# Mutating a nanobody against a Clostridium ACT domain-containing protein

The target is an ACT domain-containing protein from Clostridium, and this sequence may cover just one of its domains: MEKVVNVNFNQGMDSMVRVLNYLRRKEIDVKSVNMEKVNGNDITVSISFHESVSEDKILSHFRKLYDVKDIQMM

The starting nanobody (VHH) is: QVQLVESGGGLVQAGGSLRLSCVVSGSTFSRNIMGWYRQAPGKQRELVAAIASNGNAGYVDSVKGRFTISKDNAKKTVYLQMNSLKPEDTADYFCNLFDLSSYNGQVWGQGTQVTVSS

The two are predicted to dock like this:
Amino acid sequence: MEKVVNVNFNQGMDSMVRVLNYLRRKEIDVKSVNMEKVNGNDITVSISFHESVSEDKILSHFRKLYDVKDIQMM
Amino acid sequence: QVQLVESGGGLVQAGGSLRLSCVVSGSTFSRNIMGWYRQAPGKQRELVAAIASNGNAGYVDSVKGRFTISKDNAKKTVYLQMNSLKPEDTADYFCNLFDLSSYNGQVWGQGTQVTVSS
């Protein structure tokens, strides 16, 4: 089963783009990204990772990032 | 290799409408976030609208209610319907694809100019 996180960003779509670029630089394989709520700077997305990606690795990276306001594993 | 080609720009009077198109080649279209950005002279490029693979769309406040982003998966095309255009919408409009399978992250088209006269 793929792993899915819900992520809320501090600075809207700019934060989302920076985080996705970060994940690519770290070679963390992302399966899909879906926007769940987009209202100006209030942006929540669900990000799907392949099941081989470690949950601990996902949380470790996201919690370091200024652009991430909140994250919840699904 | 992913390529984006925009079209549909032009000169239009205030209150008018334009439809921009962005044709994507070389991509797994279903995994991407696509968007439209614009850049007015002397300003930074700013996001206007984005659409995710599930079809959910987001807009900046200044265009909400006037612009609609949509996509046609069969044609690998993203559209920006721009209604009730204002002179402040004058800019180069760029299609953007965030390719989840690429180290570089984002792919840009060459842009299409929109000029809105009063």

The site of interest includes a helical stretch of the target from M13 to R24, a loop carrying E27 and V30, and a strand running from K31 through M35 toward V38. Residues are numbered sequentially along each chain, without an antibody numbering scheme.

All structures and effects below come from computer prediction, and real binding may differ. Each step mutates the parent, meaning the best design so far. The first parent is the starting nanobody, which cannot be placed on the target with confidence.

## Step 1: G58D and Y103L

G58D adds a negative charge to CDR2, and Y103L replaces an aromatic ring in CDR3 with an aliphatic side chain. Neither original residue has a known target partner. Applied to this binder, the pair is predicted to be detrimental to binding. The variant's placement is also uncertain, so contacts cannot explain the drop.

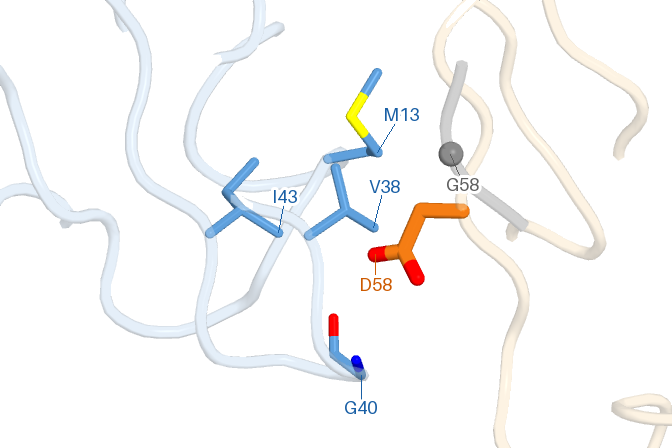
G58D near target M13, V38, G40 and I43, with the old side chain gray, the new one orange and target residues blue. Throughout, dashed lines are the polar contacts of just the one model drawn; the discussion ignores those that don't recur across predictions.

## Step 2: R31M, S53V and F98E

R31M removes a positive charge from CDR1, S53V makes a CDR2 position hydrophobic, and F98E puts an acid in place of a CDR3 ring. The predicted grip on the target loosens. No reliable binding mode appears, and the loss cannot be assigned to any one mutation.

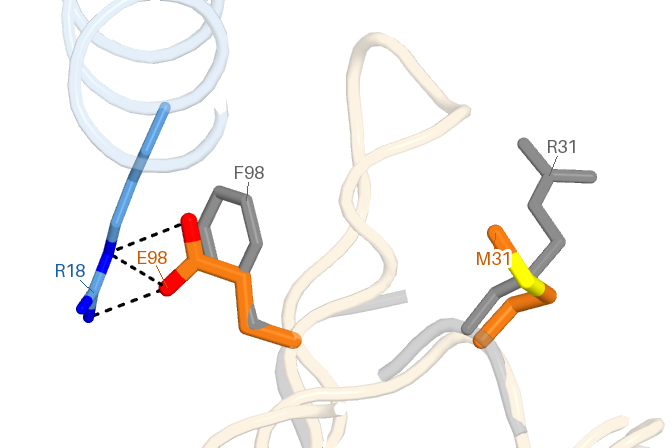
F98E and R31M with target R18, the old binder overlaid on the new pose.

## Step 3: N54P and S102T

N54P constrains the CDR2 backbone, while S102T adds a methyl group in CDR3. The variant's affinity is estimated to be close to the parent's. Its position on the target remains unresolved, and the parent stays.

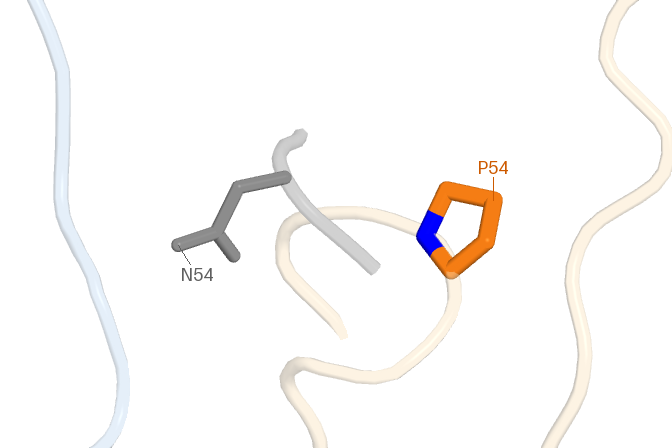
N54P, the old binder overlaid on the new pose, with no target residue near enough to draw.

## Step 4: A50I, S101W and G105E

Three small residues grow: A50I in CDR2, and S101W and G105E in CDR3. Together they are predicted to harm binding. The added bulk yields no dependable interface from which to read a cause.

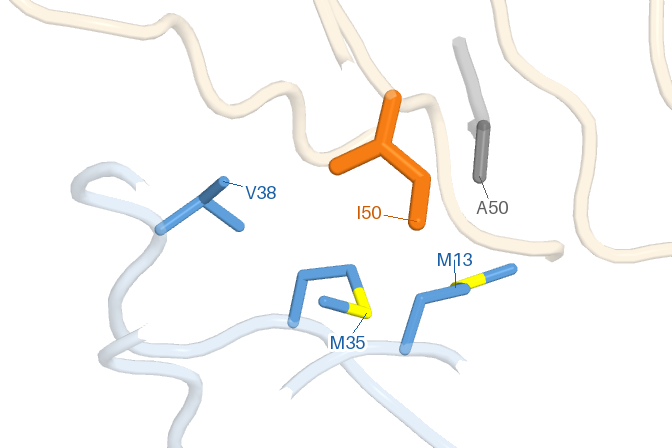
A50I with target M13, M35 and V38.

## Step 5: I33M and S101D

I33M trades a branched CDR1 side chain for a flexible one, and S101D adds an acid to CDR3. The modelled hold on the target weakens, and the variant still has no settled orientation.

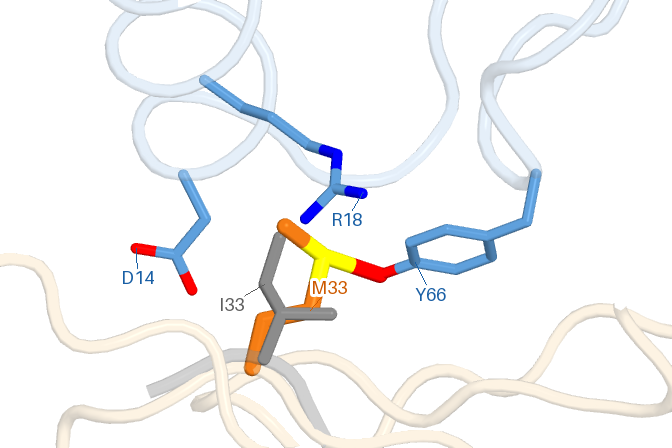
I33M with target D14, R18 and Y66, the old binder overlaid on the new pose.

## Step 6: I51P, G58T and S101Y

I51P and G58T both restrict the CDR2 backbone, and S101Y adds a ring to CDR3. Estimated affinity falls below the parent's. Proline may disturb the strand leading into CDR2, though no trustworthy complex is available to support that idea.

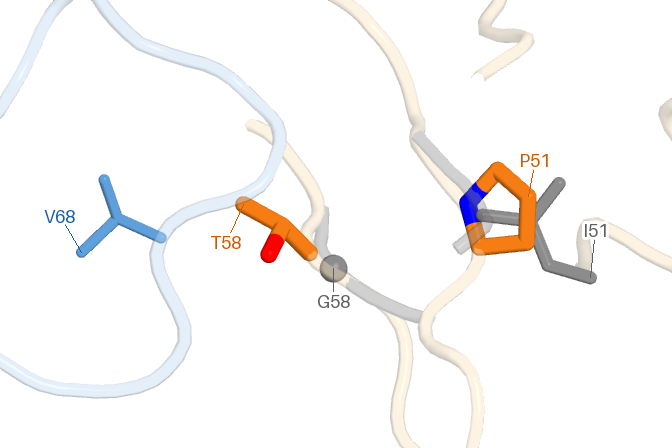
G58T and I51P with target V68, the old binder overlaid on the new pose.

## Step 7: F98H and G105Q

In CDR3, F98H makes a ring more polar and G105Q replaces glycine with an amide side chain. The combination is predicted to be unfavorable for binding. Docking stays ambiguous, leaving the reason open.

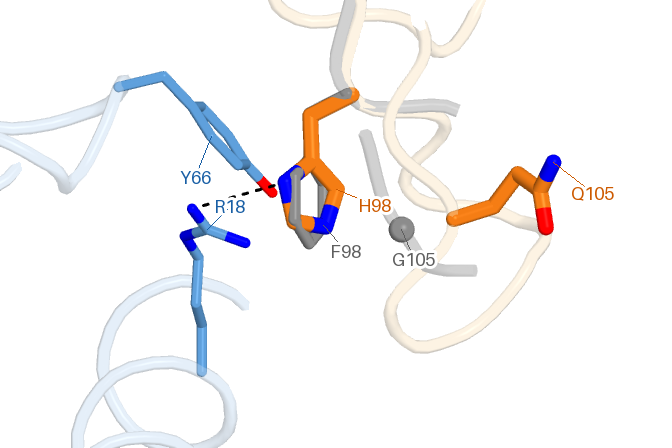
F98H and G105Q with target R18 and Y66, the old binder overlaid on the new pose.

## Step 8: R31E and Y103I

R31E reverses a CDR1 charge, and Y103I puts a branched aliphatic residue in CDR3. The computed grip slackens. With neither design reliably placed, this says little about which charge the target prefers.

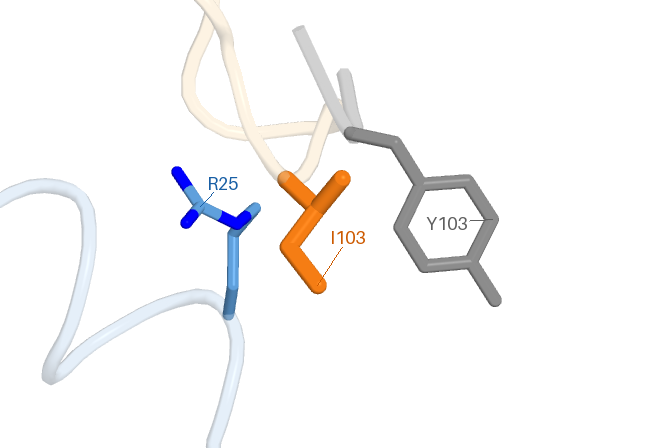
Y103I with target R25, the old binder overlaid on the new pose.

## Step 9: R31N and I51L

R31N substitutes a neutral amide in CDR1, and I51L moves a side-chain branch in CDR2. Affinity is estimated to be about the same as the parent's. No clear interface emerges, and neither mutation is kept.

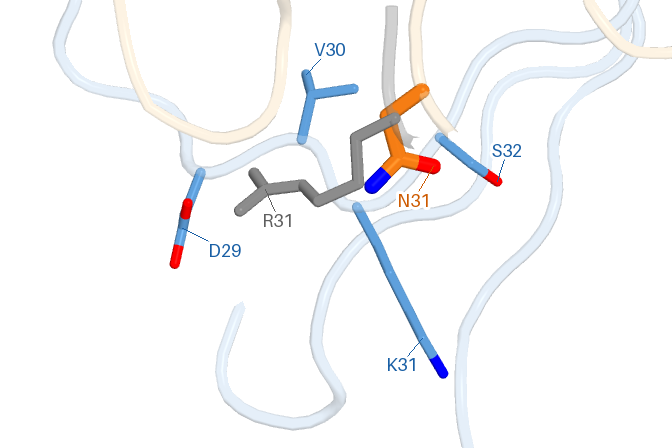
R31N with target D29, V30, K31 and S32.

## Step 10: A52L, N54F and F98L

A52L and N54F add hydrophobic bulk to CDR2, while F98L trims a CDR3 side chain. On this parent, the set is predicted to impair binding. The pose remains doubtful, and the individual effects cannot be separated.

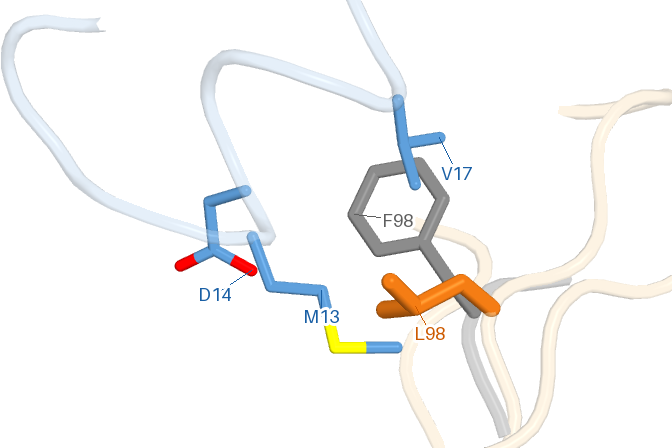
F98L with target M13, D14 and V17, the old binder overlaid on the new pose.

## Step 11: I33F, F98L and Y103P

I33F adds a ring to CDR1, while F98L and Y103P remove rings from CDR3. None of the old residues has a known target partner. The predicted grip tightens, and this variant becomes the parent.

There is now an interface to read. Binder F33 rests against target M16, L20, V33 and M35, spanning helix and strand. Binder L98 lies along the helix at L20, N21 and R24. Binder P103 sits against target E27 and makes a backbone hydrogen bond to R24.

Phenylalanine and leucine plausibly help by covering a hydrophobic surface, while proline may stiffen CDR3 with its carbonyl facing the arginine. No single mutation earns the credit: F98L also belongs to the losing set in step 10.

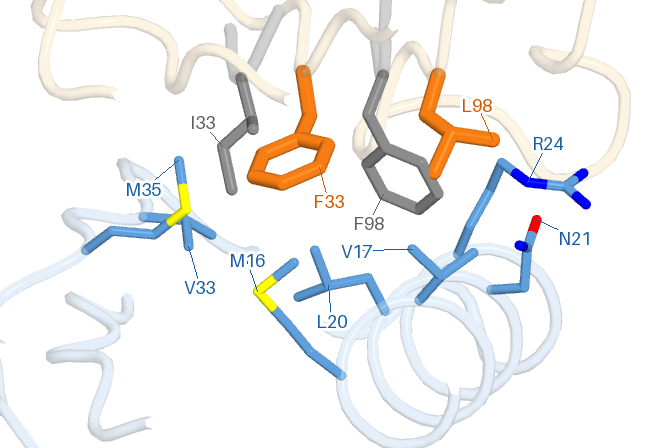
I33F and F98L with target M16, V17, L20, N21, R24, V33 and M35.

## Step 12: G58L, L98I and P103Y

Binder G58, only just within reach of target M13, M35 and V38, becomes leucine. L98, against target L20, N21 and R24, becomes isoleucine. P103, which meets target R24 and E27, reverts to tyrosine. Estimated affinity is far below the parent's.

The variant no longer docks convincingly. Isoleucine branches closer to the backbone and may fit the helix poorly, and tyrosine gives up proline's rigidity. Either could matter, as could G58L.

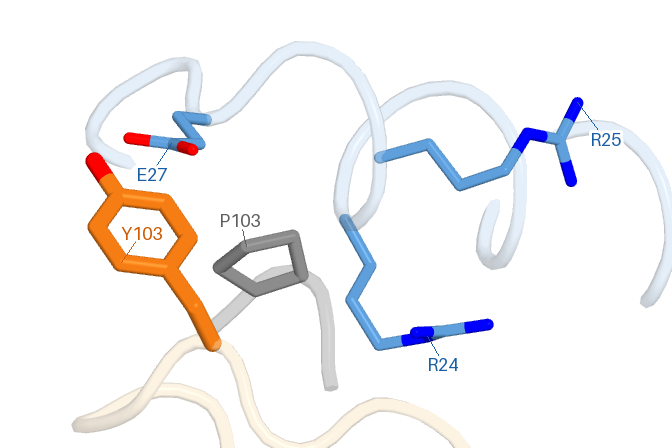
P103Y with target R24, R25 and E27, the variant overlaid on the parent's pose.

## Step 13: A52T, G58W and S102D

A52T changes a CDR2 residue that touches target N34. G58W enlarges the glycine just short of target M13, M35 and V38, and S102D adds an acid where the binder grazes target R24. Applied to this parent, the mutations are predicted to be strongly beneficial, and all three carry forward.

Binder T52 lies against target V33, N34 and M35 and hydrogen bonds to the M35 backbone. Threonine suits an exposed strand, offering a hydroxyl to the backbone and a methyl to nearby side chains. Binder W58 makes full contact with target M13, M35 and V38, probably filling space that glycine left empty. D102 still only grazes R24, so there is no evident salt bridge.

Other binder residues adjust too. N54 gains a hydrogen bond to the target's M35 backbone, and F33 leaves target V33 and M35 while picking up M13 and V17. The gain likely reflects CDR2 securing the strand as F33 settles on the helix.

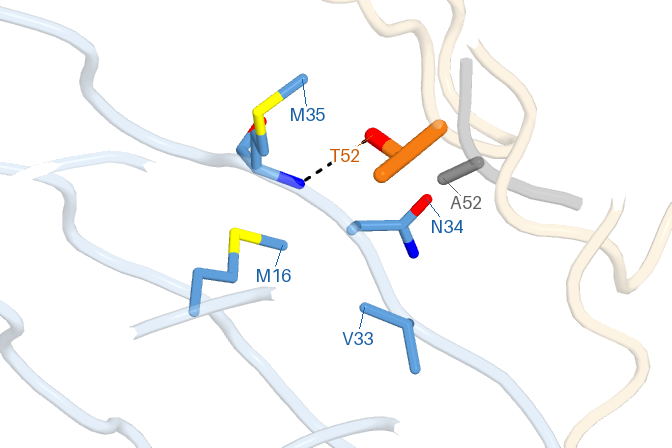
A52T with target M16, V33, N34 and M35.

## Step 14: T52S and P103L

T52S removes a methyl from the residue lying along target V33, N34 and M35. P103L replaces the proline that meets target R24 and E27. The modelled grip loosens, so the parent stays.

Binder S52 keeps the hydrogen bond to the M35 backbone but loses target V33. L103 loses the hydrogen bond and the E27 contact, and merely brushes R24. Binder F33 also trades target V17 for M35. Both threonine's methyl and proline's backbone shape may contribute, although this step cannot separate them.

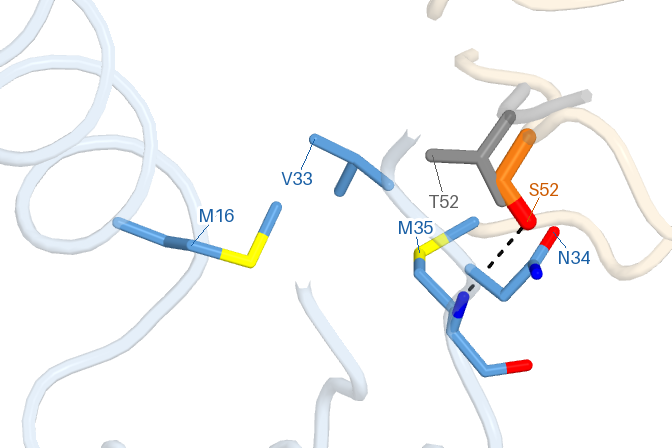
T52S with target M16, V33, N34 and M35.

## Step 15: F33A and D99N

F33A removes the ring covering target M13, M16, V17 and L20. D99N neutralizes a CDR3 residue at the fringe of target R24. The variant's affinity is estimated to be much lower than the parent's.

Its placement becomes unreliable. Alanine cannot cover the hydrophobic face of the helix, which makes F33A the likelier cause, but D99 could also matter through its charge or by supporting the loop.

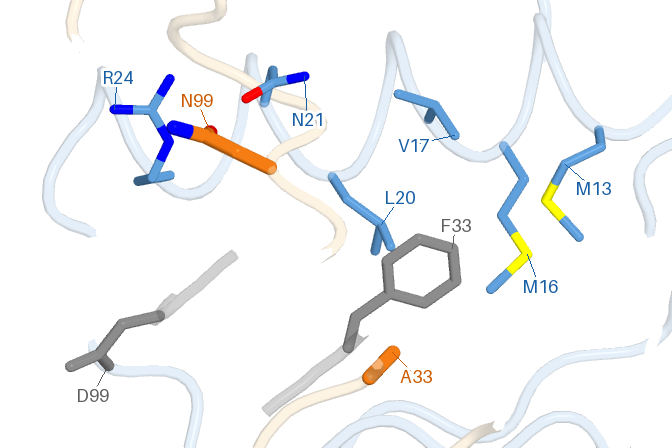
F33A and D99N with target M13, M16, V17, L20, N21 and R24, the variant overlaid on the parent's pose.

## Step 16: R31W and N104Q

R31W replaces a CDR1 arginine that skims target K31. N104Q lengthens a CDR3 side chain that only brushes target R24. The pair is predicted to benefit binding, and the variant becomes the parent.

Direct contacts do not explain the gain: W31 has no persistent target partner, and Q104 stays marginal. Elsewhere, binder N32 gains contact with target V33, while binder L100 moves from V33 to R24. The loops may sit better, or removing a positive charge near target K31 may ease repulsion.

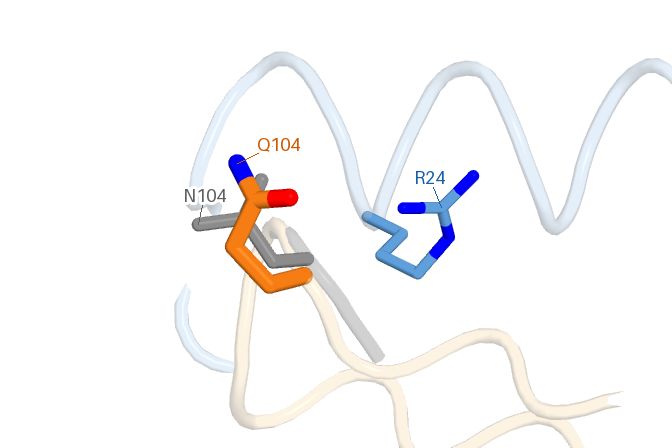
N104Q with target R24.

## Step 17: I51P, W58F and G105E

I51P alters a CDR2 residue in faint contact with target M35. W58F shrinks the ring covering target M13, M35 and V38, and G105E adds an acid at the margin of target R24. The predicted grip weakens sharply.

The variant loses its well-defined pose. Proline could distort the backbone beside binder T52, phenylalanine covers less surface than tryptophan, and glutamate removes glycine's flexibility. I51P and G105E each appear in an earlier losing set, so this does not prove that position 58 needs tryptophan.

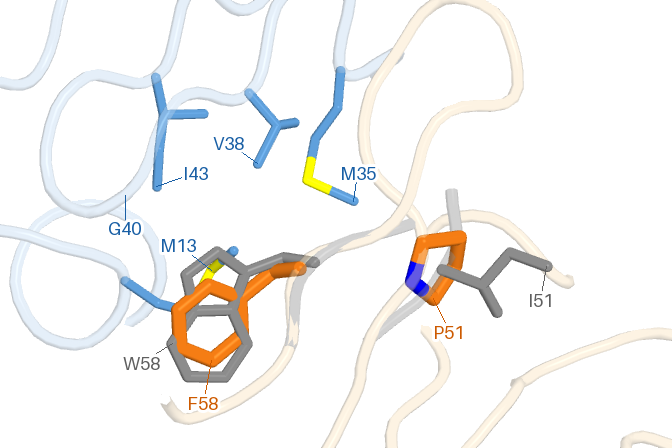
W58F and I51P with target M13, M35, V38, G40 and I43, the variant overlaid on the parent's pose.

## The resulting design

The best design comes from step 16. It carries R31W, I33F, A52T, G58W, F98L, S102D, Y103P and N104Q, has a confidently modelled interface, and is predicted to bind far better than the start.

Its sequence is: QVQLVESGGGLVQAGGSLRLSCVVSGSTFSWNFMGWYRQAPGKQRELVAAITSNGNAWYVDSVKGRFTISKDNAKKTVYLQMNSLKPEDTADYFCNLLDLSDPQGQVWGQGTQVTVSS

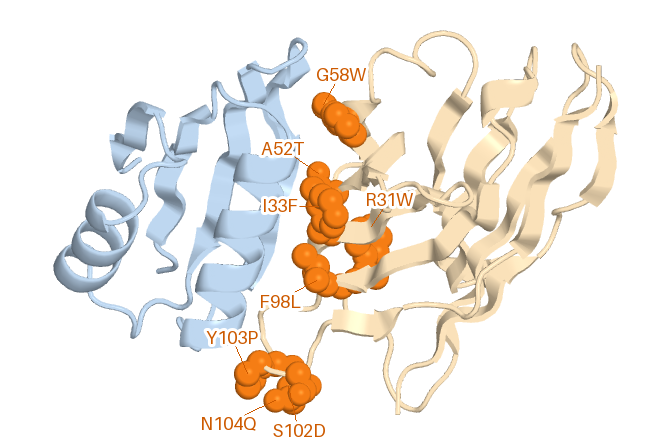
The whole final complex, with the target pale blue, the binder pale orange and side chains that differ from the start as orange spheres.

## What this target wants from a binder

The predictions favor hydrophobic coverage of the target's helix. An aromatic ring at binder position 33 covers target M13, M16, V17 and L20. Leucine at 98 meets target L20 and N21, and the original L100 reaches target L20, L23, R24 and V30. A large aromatic at binder 58 covers target M13, M35 and V38, with framework L47 also touching M13.

Along the target's strand, they favor compact polar side chains. Binder T52, N54 and N56 all hydrogen bond to the backbone of target M35, while binder T52 and N32 lie against target V33. Near the end of the helix, they favor proline at binder 103, resting on target E27 and accepting a backbone hydrogen bond from R24.

The predictions argue against shrinking binder residues 33, 52 or 58, replacing P103, swapping L98 for isoleucine, or introducing proline at 51 or glutamate at 105. Each caution comes from mutations made in combination, so the evidence is stronger for the overall pattern than for any single position.